Editing a minibinder against a Pseudoalteromonas PKD domain-containing protein

The starting design is an 85-residue minibinder that lays its third strand alongside a strand of the target, a PKD domain-containing protein from an unclassified Pseudoalteromonas. All structures here are modelled, and every statement about binding is a prediction drawn from those models, not a measurement.

Target: MYLKRIFLLLALSSSHHGFATEYSYMWQFGDGQSSTEKEPQYQYKQPGFYTVQLEVFANQNLSYSKTHEVDAVTPFVKMLNIASSNNIMLNKPTTLSAELQSVKPLALDYQWNMPDGSAKKGKKITYTFTQAGDQKVKLIGSFENREIISQEVTFNVKASDKDGDRVDDDGSGGSLFWQLPLLALLFLRRRFVFNLSCG

Starting design: MTKRRYKGTFDADGHLILPIRLPNGDVVVVAFVLDLDDDDDDDDDDIEVEVEVEYDDDDDELEVTVRPPKGKRKLTKRLALPDAA

This is the structural model for those sequences.
């Protein structure tokens, strides 16, 4: 009867279990809020330009850091219009107003570039045109010194004032002469592209 | 259910930060980490992707689908929105 004792072959498996790299994350959303999630979701409740910062740690040591700028202002904007409350007459004061349509209340800083090369600031301005015919006005709406939206309108400035000091047509059609339905739609370039990368 | 399409870019480290405009005007940032199996040395190459966002009014949820260039896996994430009030 053949009796062989089976020698147990010890397969030496050297394993390095327990030394896997552990990653951790720190997100700062630029408004004082943070997250430690790998793939966070975060909602901004106020309009603003925010810098998102990510720090990635490998075994509790900083491995790398990234920043990302988020535009949480432009998505609130629908349309910017230029309104006039007066007939536009040569050498007569004209009131111009910026009218913003936005999804939520949003206050912009306004700059007006006038046909004579002058600039004016504010939501409502007074300006006197000194040349008749087609006169271009550009309105720029900014937030925290960044342009959000602009509008350009051409006004037809009337030259017919027979005595210069006399208005012979009082209350003649206080109609607003901005050509927004046709020309402004062609010239409005909105940057409503959600920028998914600003690296 | 509203569906919108955007272009996005993963940075060289494979992170996508996606600002999404809600109908109420709030902005939600959604982050993705792309598993870049074979890209480890291109420091100037951002990866352009197509992003599709569906907003589910009934459940206040987003479905975000990221479609990278050919040869990369599609990423899908479905998220409950934080309190919008």
């Amino acid at each position: 009867m053949y009796l062989k004792r089976i020698f147990l072959l010890l397969a030496l498996s050297s394993s390095h279990h327990g030394f896997a790299t552990e990653y951790s994350y720190m997100w700062q959303f630029g408004d004082g809020q943070s997250s430690t999630e790998k793939e966070p979701q975060y909602q901004y409740k106020q309009p603003g330009f925010y810098t998102v910062q990510l720090e990635v740690f490998a075994n509790q040591n900083l491995s790398y850091s990234k920043t990302h700028e988020v535009d949480a202002v432009t998505p609130f904007v629908k349309m910017l219009n230029i309104a006039s409350s007066n007939n536009i007459m040569l050498n007569k004061p004209t009131t111009l107003s910026a009218e913003l349509q936005s999804v939520k209340p949003l206050a912009l800083d306004y700059q007006w570039n006038m046909p004579d090369g002058s600039a004016k600031k504010g939501k409502k301005i007074t300006y006197t045109f000194t040349q008749a015919g087609d006169q271009k006005v550009k309105l720029i709406g900014s937030f925290e010194n960044r342009e959000i939206i602009s509008q350009e309108v051409t006004f037809n400035v009337k030259a017919s004032d027979k005595d210069g000091d006399r208005v012979d047509d009082d209350g003649s059609g206080g109609s607003l002469f901005w050509q927004l339905p046709l020309l402004a739609l062609l010239f409005l370039r909105r940057r409503f592209v959600f920028n998914l990368s600003c690296g | 259910m509203t569906k919108r399409r955007y272009k996005g870019t993963f940075d060289a480290d494979g992170h996508l930060i996606l600002p999404i405009r809600l109908p109420n005007g709030d902005v939600v940032v959604v982050a993705f980490v792309l598993d870049l199996d074979d890209d480890d040395d291109d420091d100037d190459d951002d990866i352009e992707v197509e992003v599709e966002v569906e907003y589910d009014d009934d459940d206040d949820e987003l479905e975000v689908t990221v479609r990278p260039p050919k040869g990369k896996r599609k990423l899908t994430k479905r998220l409950a929105l934080p309190d919008a009030a």

Binder V27, V29 and A31 form backbone hydrogen bonds with target Y44, Y42 and P40, respectively. On the binder's second strand, H15 and I17 cover a largely aromatic patch of target W27, L54, Y64 and H68. Salt bridges join binder D13, D26 and K77 to target K66, K104 and E39, in that order. Each step edits the best design so far, the parent sequence, and is compared with it.

Step 1 makes F32H and K77Y, and computed binding goes down. Binder F32, on strand 3, only grazes target E39, while K77, on strand 6, pairs with its charge. Tyrosine cannot replace that salt bridge, a plausible cost, but the variant has no reliable pose to check. The parent sequence stays.

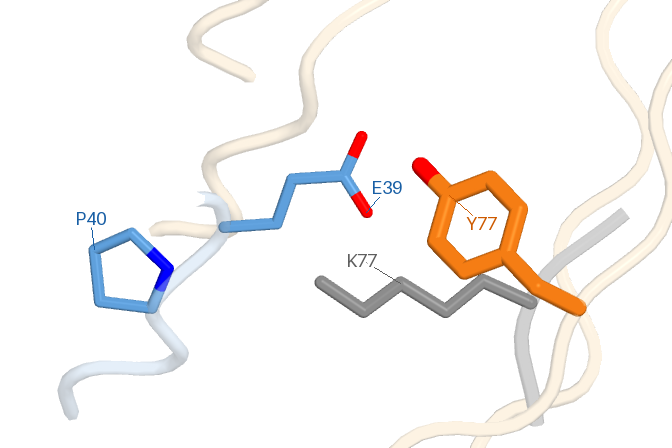
K77Y near target E39 and P40, overlaid on the earlier pose, with the old side chain gray, the new one orange and target residues blue. Throughout, dashed lines are the polar contacts of just the one model drawn; some don't hold up in repeat predictions, and the text doesn't count them.

Step 2 tries V28R alone, which is predicted to bind more weakly and is dropped. Valine sits in the pairing strand against target Q41 and Q43. Arginine is long, charged and less inclined to form a strand, so it may fit poorly, though its placement is uncertain.

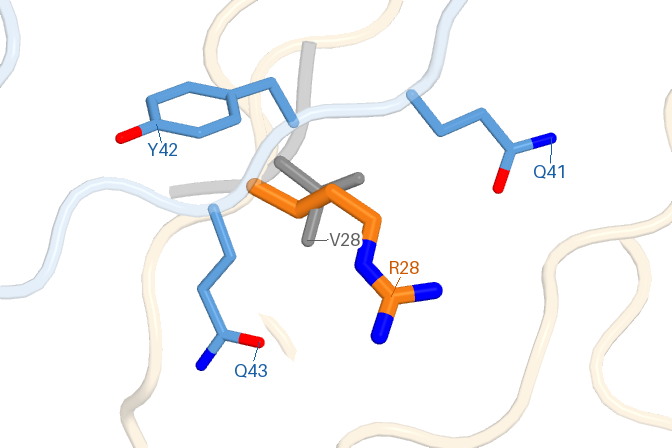
V28R beside target Q41, Y42 and Q43.

With R4K and L79P in step 3, computed binding falls, and neither is kept. Binder R4, on strand 1, has no lasting target contact, whereas L79 rests on target Q41. Proline could distort strand 6 there, but the model gives no dependable arrangement.

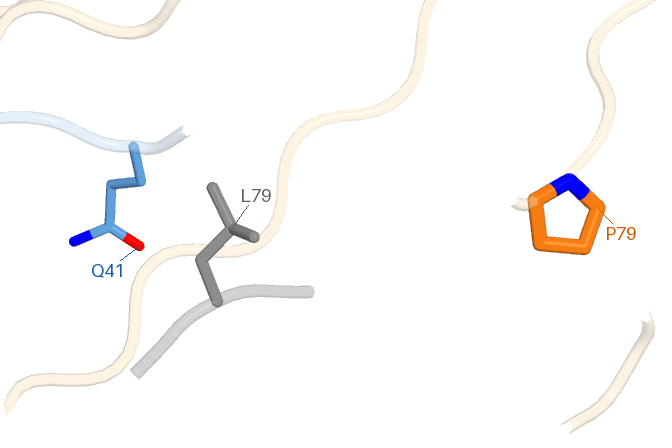
L79P near target Q41, overlaid on the earlier pose.

Step 4 pairs Y6L with L81A and is predicted to bind more weakly. Binder Y6, on strand 1, lies against target F194, and loop residue L81 brushes target Q41. Both edits remove nonpolar surface, which may matter, although the variant cannot be placed with confidence. Both are discarded.

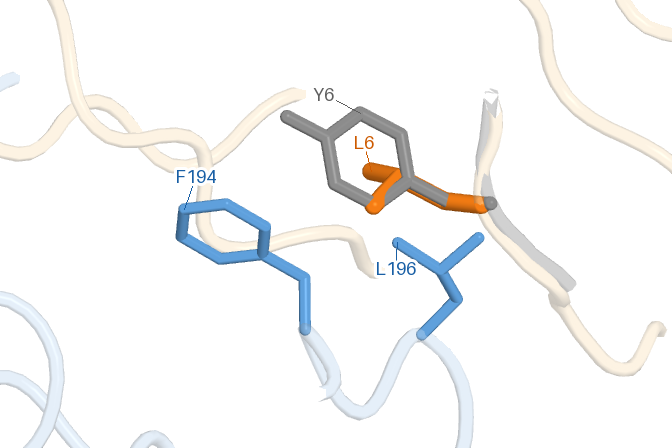
Y6L near target F194 and L196, overlaid on the earlier pose.

R4P and V28I, in step 5, lower computed binding and are set aside. Isoleucine adds just one carbon to the binder valine touching target Q41 and Q43, while proline may disrupt strand 1 without being at the interface. With no trustworthy pose, either could be responsible.

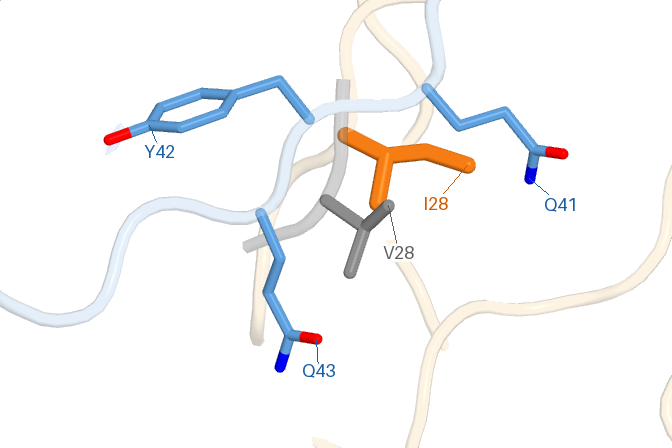
V28I beside target Q41, Y42 and Q43.

Step 6 brings R21K and D26W, and computed binding goes down. Binder R21, on strand 2, hydrogen-bonds to the backbone of target P75. D26, on strand 3, bonds to target Q43 and K104, a polar setting that probably suits tryptophan badly. The new pose is unresolved, and the parent sequence stands.

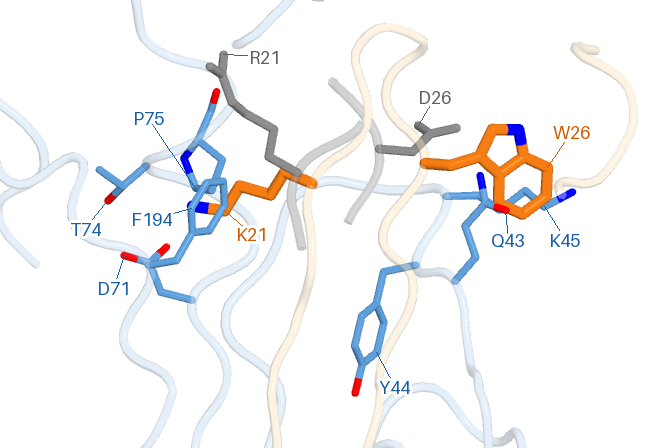
D26W and R21K near target Q43, Y44, K45 and P75, overlaid on the earlier pose.

In step 7, H15F with K77A is predicted to bind more weakly, so both are dropped. Binder H15 touches target L54 and hydrogen-bonds to Y64. Phenylalanine cannot make that bond, and alanine cannot form a salt bridge with target E39. These are only candidate causes, as no convincing complex emerges.

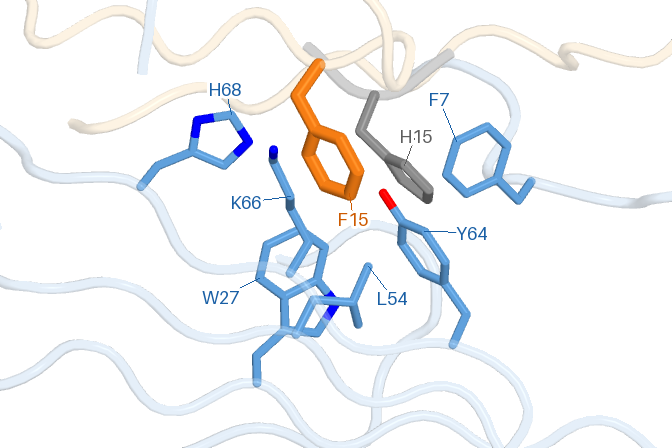
H15F among target W27, L54, Y64, K66 and H68.

Step 8 combines R21Y and L79F, and computed binding goes up sharply. Binder Y21 gives up arginine's hydrogen bond but still lies against target P75, and F79 takes over leucine's contact with target Q41. Aromatic faces often sit well on proline rings and glutamine amides, which may explain the gain, though the credit cannot be divided. This becomes the parent sequence.

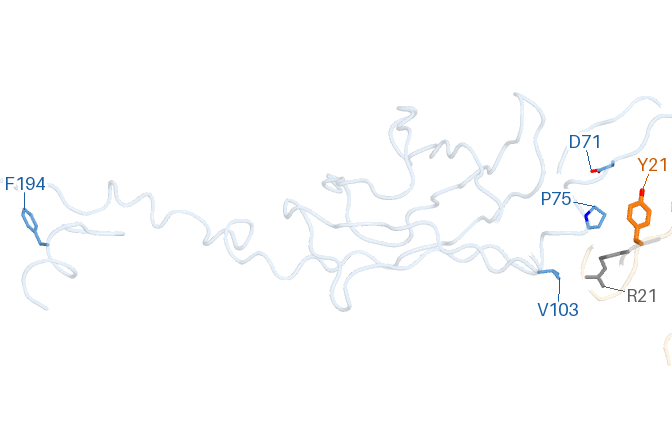
R21Y near target D71, P75, V103 and F194.

Y21W and K77N follow in step 9, where computed binding declines. Binder W21 reaches target T74 as well as P75, but N77 loses the salt bridge and hardly reaches target E39. The binder shifts, and its D11 leaves target K66. The added contact apparently fails to offset these losses, and neither edit is retained.

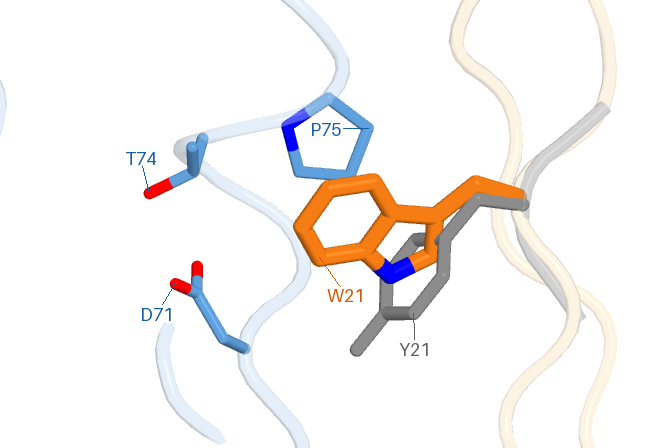
Y21W beside target D71, T74 and P75.

Step 10, N24D with D26M, is predicted to bind far more weakly and is discarded. Binder loop residue N24 only skims target V103 and K104. Methionine cannot reproduce D26's polar bonds to target Q43 and K104, a likely liability, although there is no credible pose to confirm it.

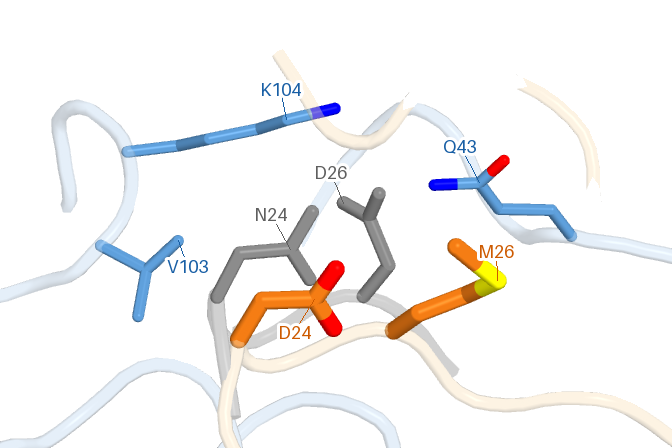
D26M and N24D near target Q43, V103 and K104.

Step 11 introduces G25F and V28S, and computed binding drops steeply. Binder G25, on strand 3, lightly touches target P75, F76 and V103, where a ring might crowd the interface or strain the backbone. Serine offers target Q43 less nonpolar surface than valine does. The pose is uncertain, and both edits are abandoned.

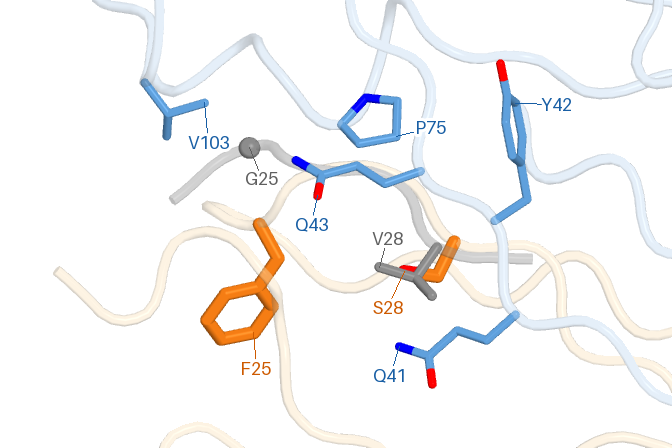
V28S and G25F near target Q41, Y42, Q43, P75 and V103.

V28A and A80V make up step 12, which is predicted to bind more weakly. Binder A28 keeps only faint contact with target Y42 and Q43, while V80, on strand 6, gains a backbone hydrogen bond to target Q41. The lost packing seems to outweigh that bond, and the parent sequence is unchanged.

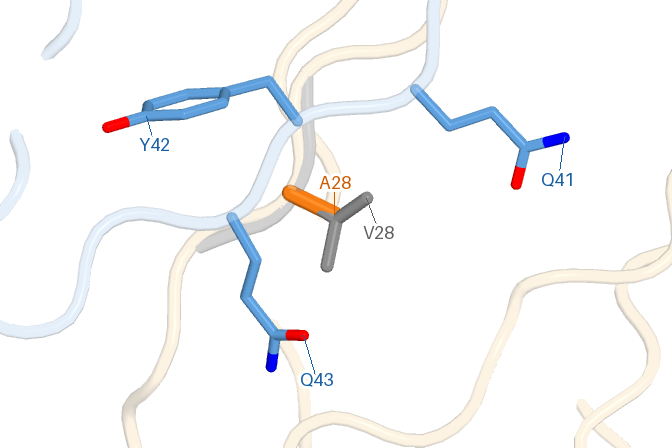
V28A beside target Q41, Y42 and Q43.

For G25L and P82A in step 13, computed binding goes down a long way. Of glycine's target neighbors, binder L25 brushes only V103, and loop residue 82 loses its light touch on target Q41 and Q43. Binder D11 gains a hydrogen bond to target Y64. These small changes explain little, though glycine may allow a backbone shape that leucine resists. Neither edit stays.

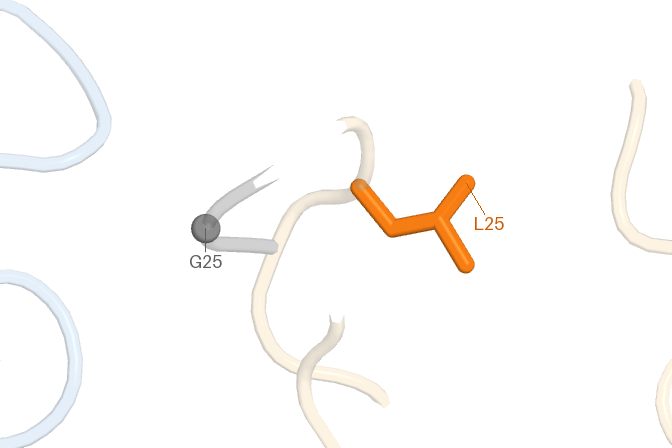
G25L with the old binder overlaid on the new pose and no target residue near enough to draw.

Step 14 makes D13N and V33M, and the design is predicted to bind more tightly. Binder loop residue N13 stays against target Y64 but loses the salt bridge to K66. M33, on strand 3, keeps valine's contacts with target K38 and E39, including the backbone hydrogen bond. Methionine may fill the space better, but the contacts show no clear cause. Both edits enter the parent sequence.

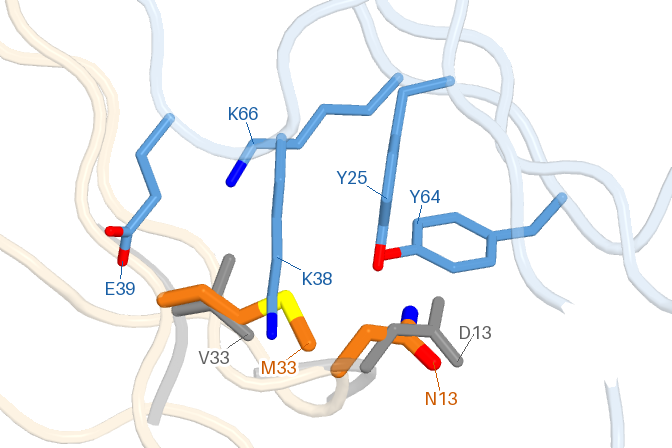
V33M and D13N near target Y25, K38, E39, Y64 and K66.

A31P, alone in step 15, raises computed binding and is carried forward. Proline has no backbone NH, so the hydrogen bond to target P40 disappears, yet the ring still nestles against target W27, E39 and P40. Binder D26, V30 and M33 gain contact with target Y44, Q41 and L54, respectively, while K77 loses a hydrogen bond to the target E39 backbone. A stiffer, better-seated strand may repay the lost bonds.

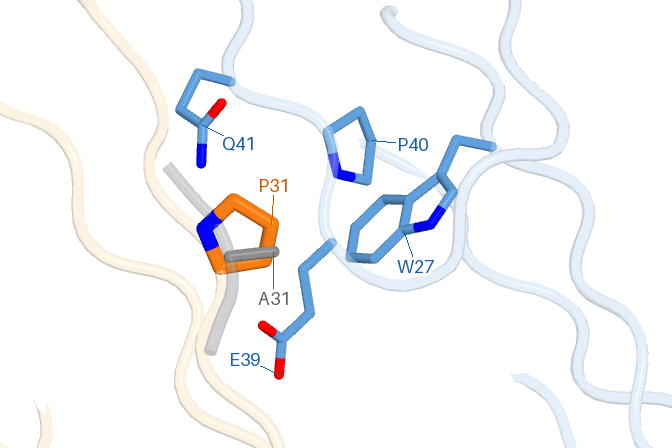
A31P among target W27, E39, P40 and Q41.

With H15V and D26N in step 16, computed binding goes up. Binder V15 loses the hydrogen bonds to target Y64 and K66 but lies against both and L54, so a compact nonpolar group appears sufficient. N26 still bonds to target Q43 and exchanges the K104 salt bridge for a hydrogen bond, suggesting that polarity matters more than charge. The pair joins the parent sequence.

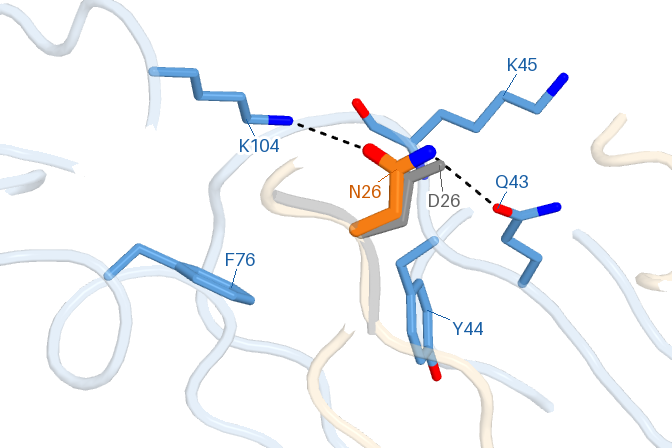
D26N among target Q43, Y44, K45, F76 and K104.

Step 17 tries F79L and L81R and is predicted to bind more weakly. Binder L79 scarcely reaches target Q41, and R81 makes no stable contact. Binder N26 loses its bond to target Q43 and V30 leaves target Q41, although P19 gains target H68. This fits a useful role for the ring at 79 without isolating it. Both edits are dropped.

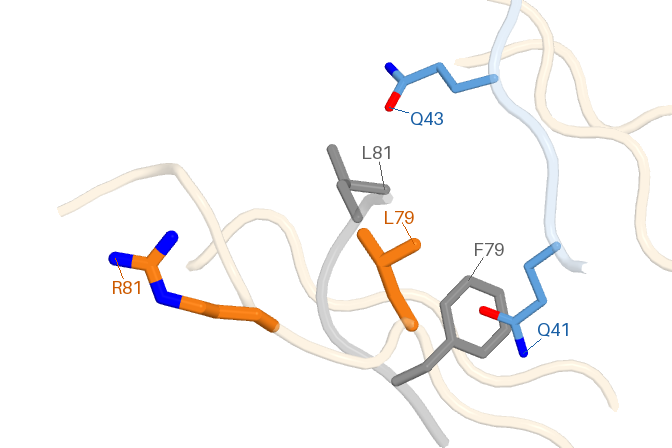
F79L and L81R near target Q41 and Q43.

L81V, in step 18, leaves computed binding essentially level. Like leucine, valine only grazes target Q43. Binder P82 and A84 gain backbone hydrogen bonds to target K45 while V30 loses target Q41, changes that may cancel out. The parent sequence is kept.

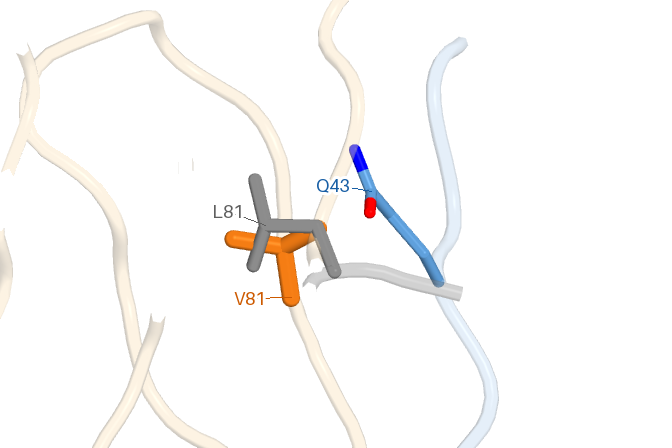
L81V near target Q43.

The best design overall comes from step 16 and carries D13N, H15V, R21Y, D26N, A31P, V33M and L79F. Its modelled interface is confident, and it is predicted to bind far more tightly than the start.

Final design: MTKRRYKGTFDANGVLILPIYLPNGNVVVVPFMLDLDDDDDDDDDDIEVEVEVEYDDDDDELEVTVRPPKGKRKLTKRFALPDAA

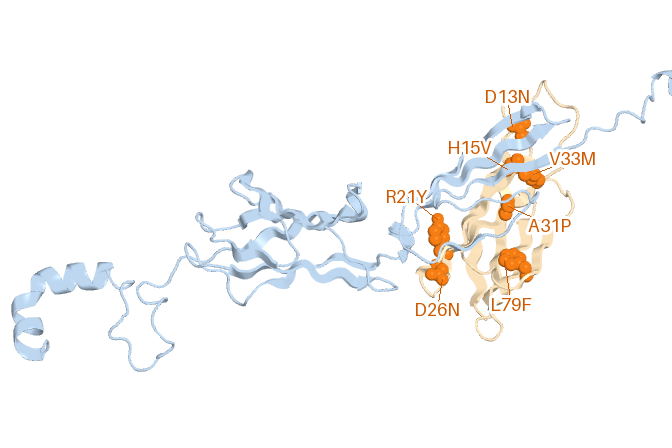
The whole final complex, with the target pale blue, the binder pale orange and side chains that differ from the start as orange spheres.

The predictions favor a binder that pairs its backbone with target Y42 and Y44 through V29 and V27, with valine between them at 28. Nonpolar side chains at binder 15, 17, 31 and 33 cover the patch around target W27 and L54, and proline at 31 is the one gain tied to a single edit. The models also favor tyrosine at binder 21 against target P75 and F76, phenylalanine at 79 against target Q41, a small polar residue at 26 for target Q43 and K104, and lysine at 77 for target E39. Binder D11 pairs with target K66, while 13 can be neutral.

The predictions argue against arginine at binder 28, and more tentatively, since those edits came in pairs, against other replacements there, bulk at 25, large nonpolar groups at 26 and removing the charge at 77.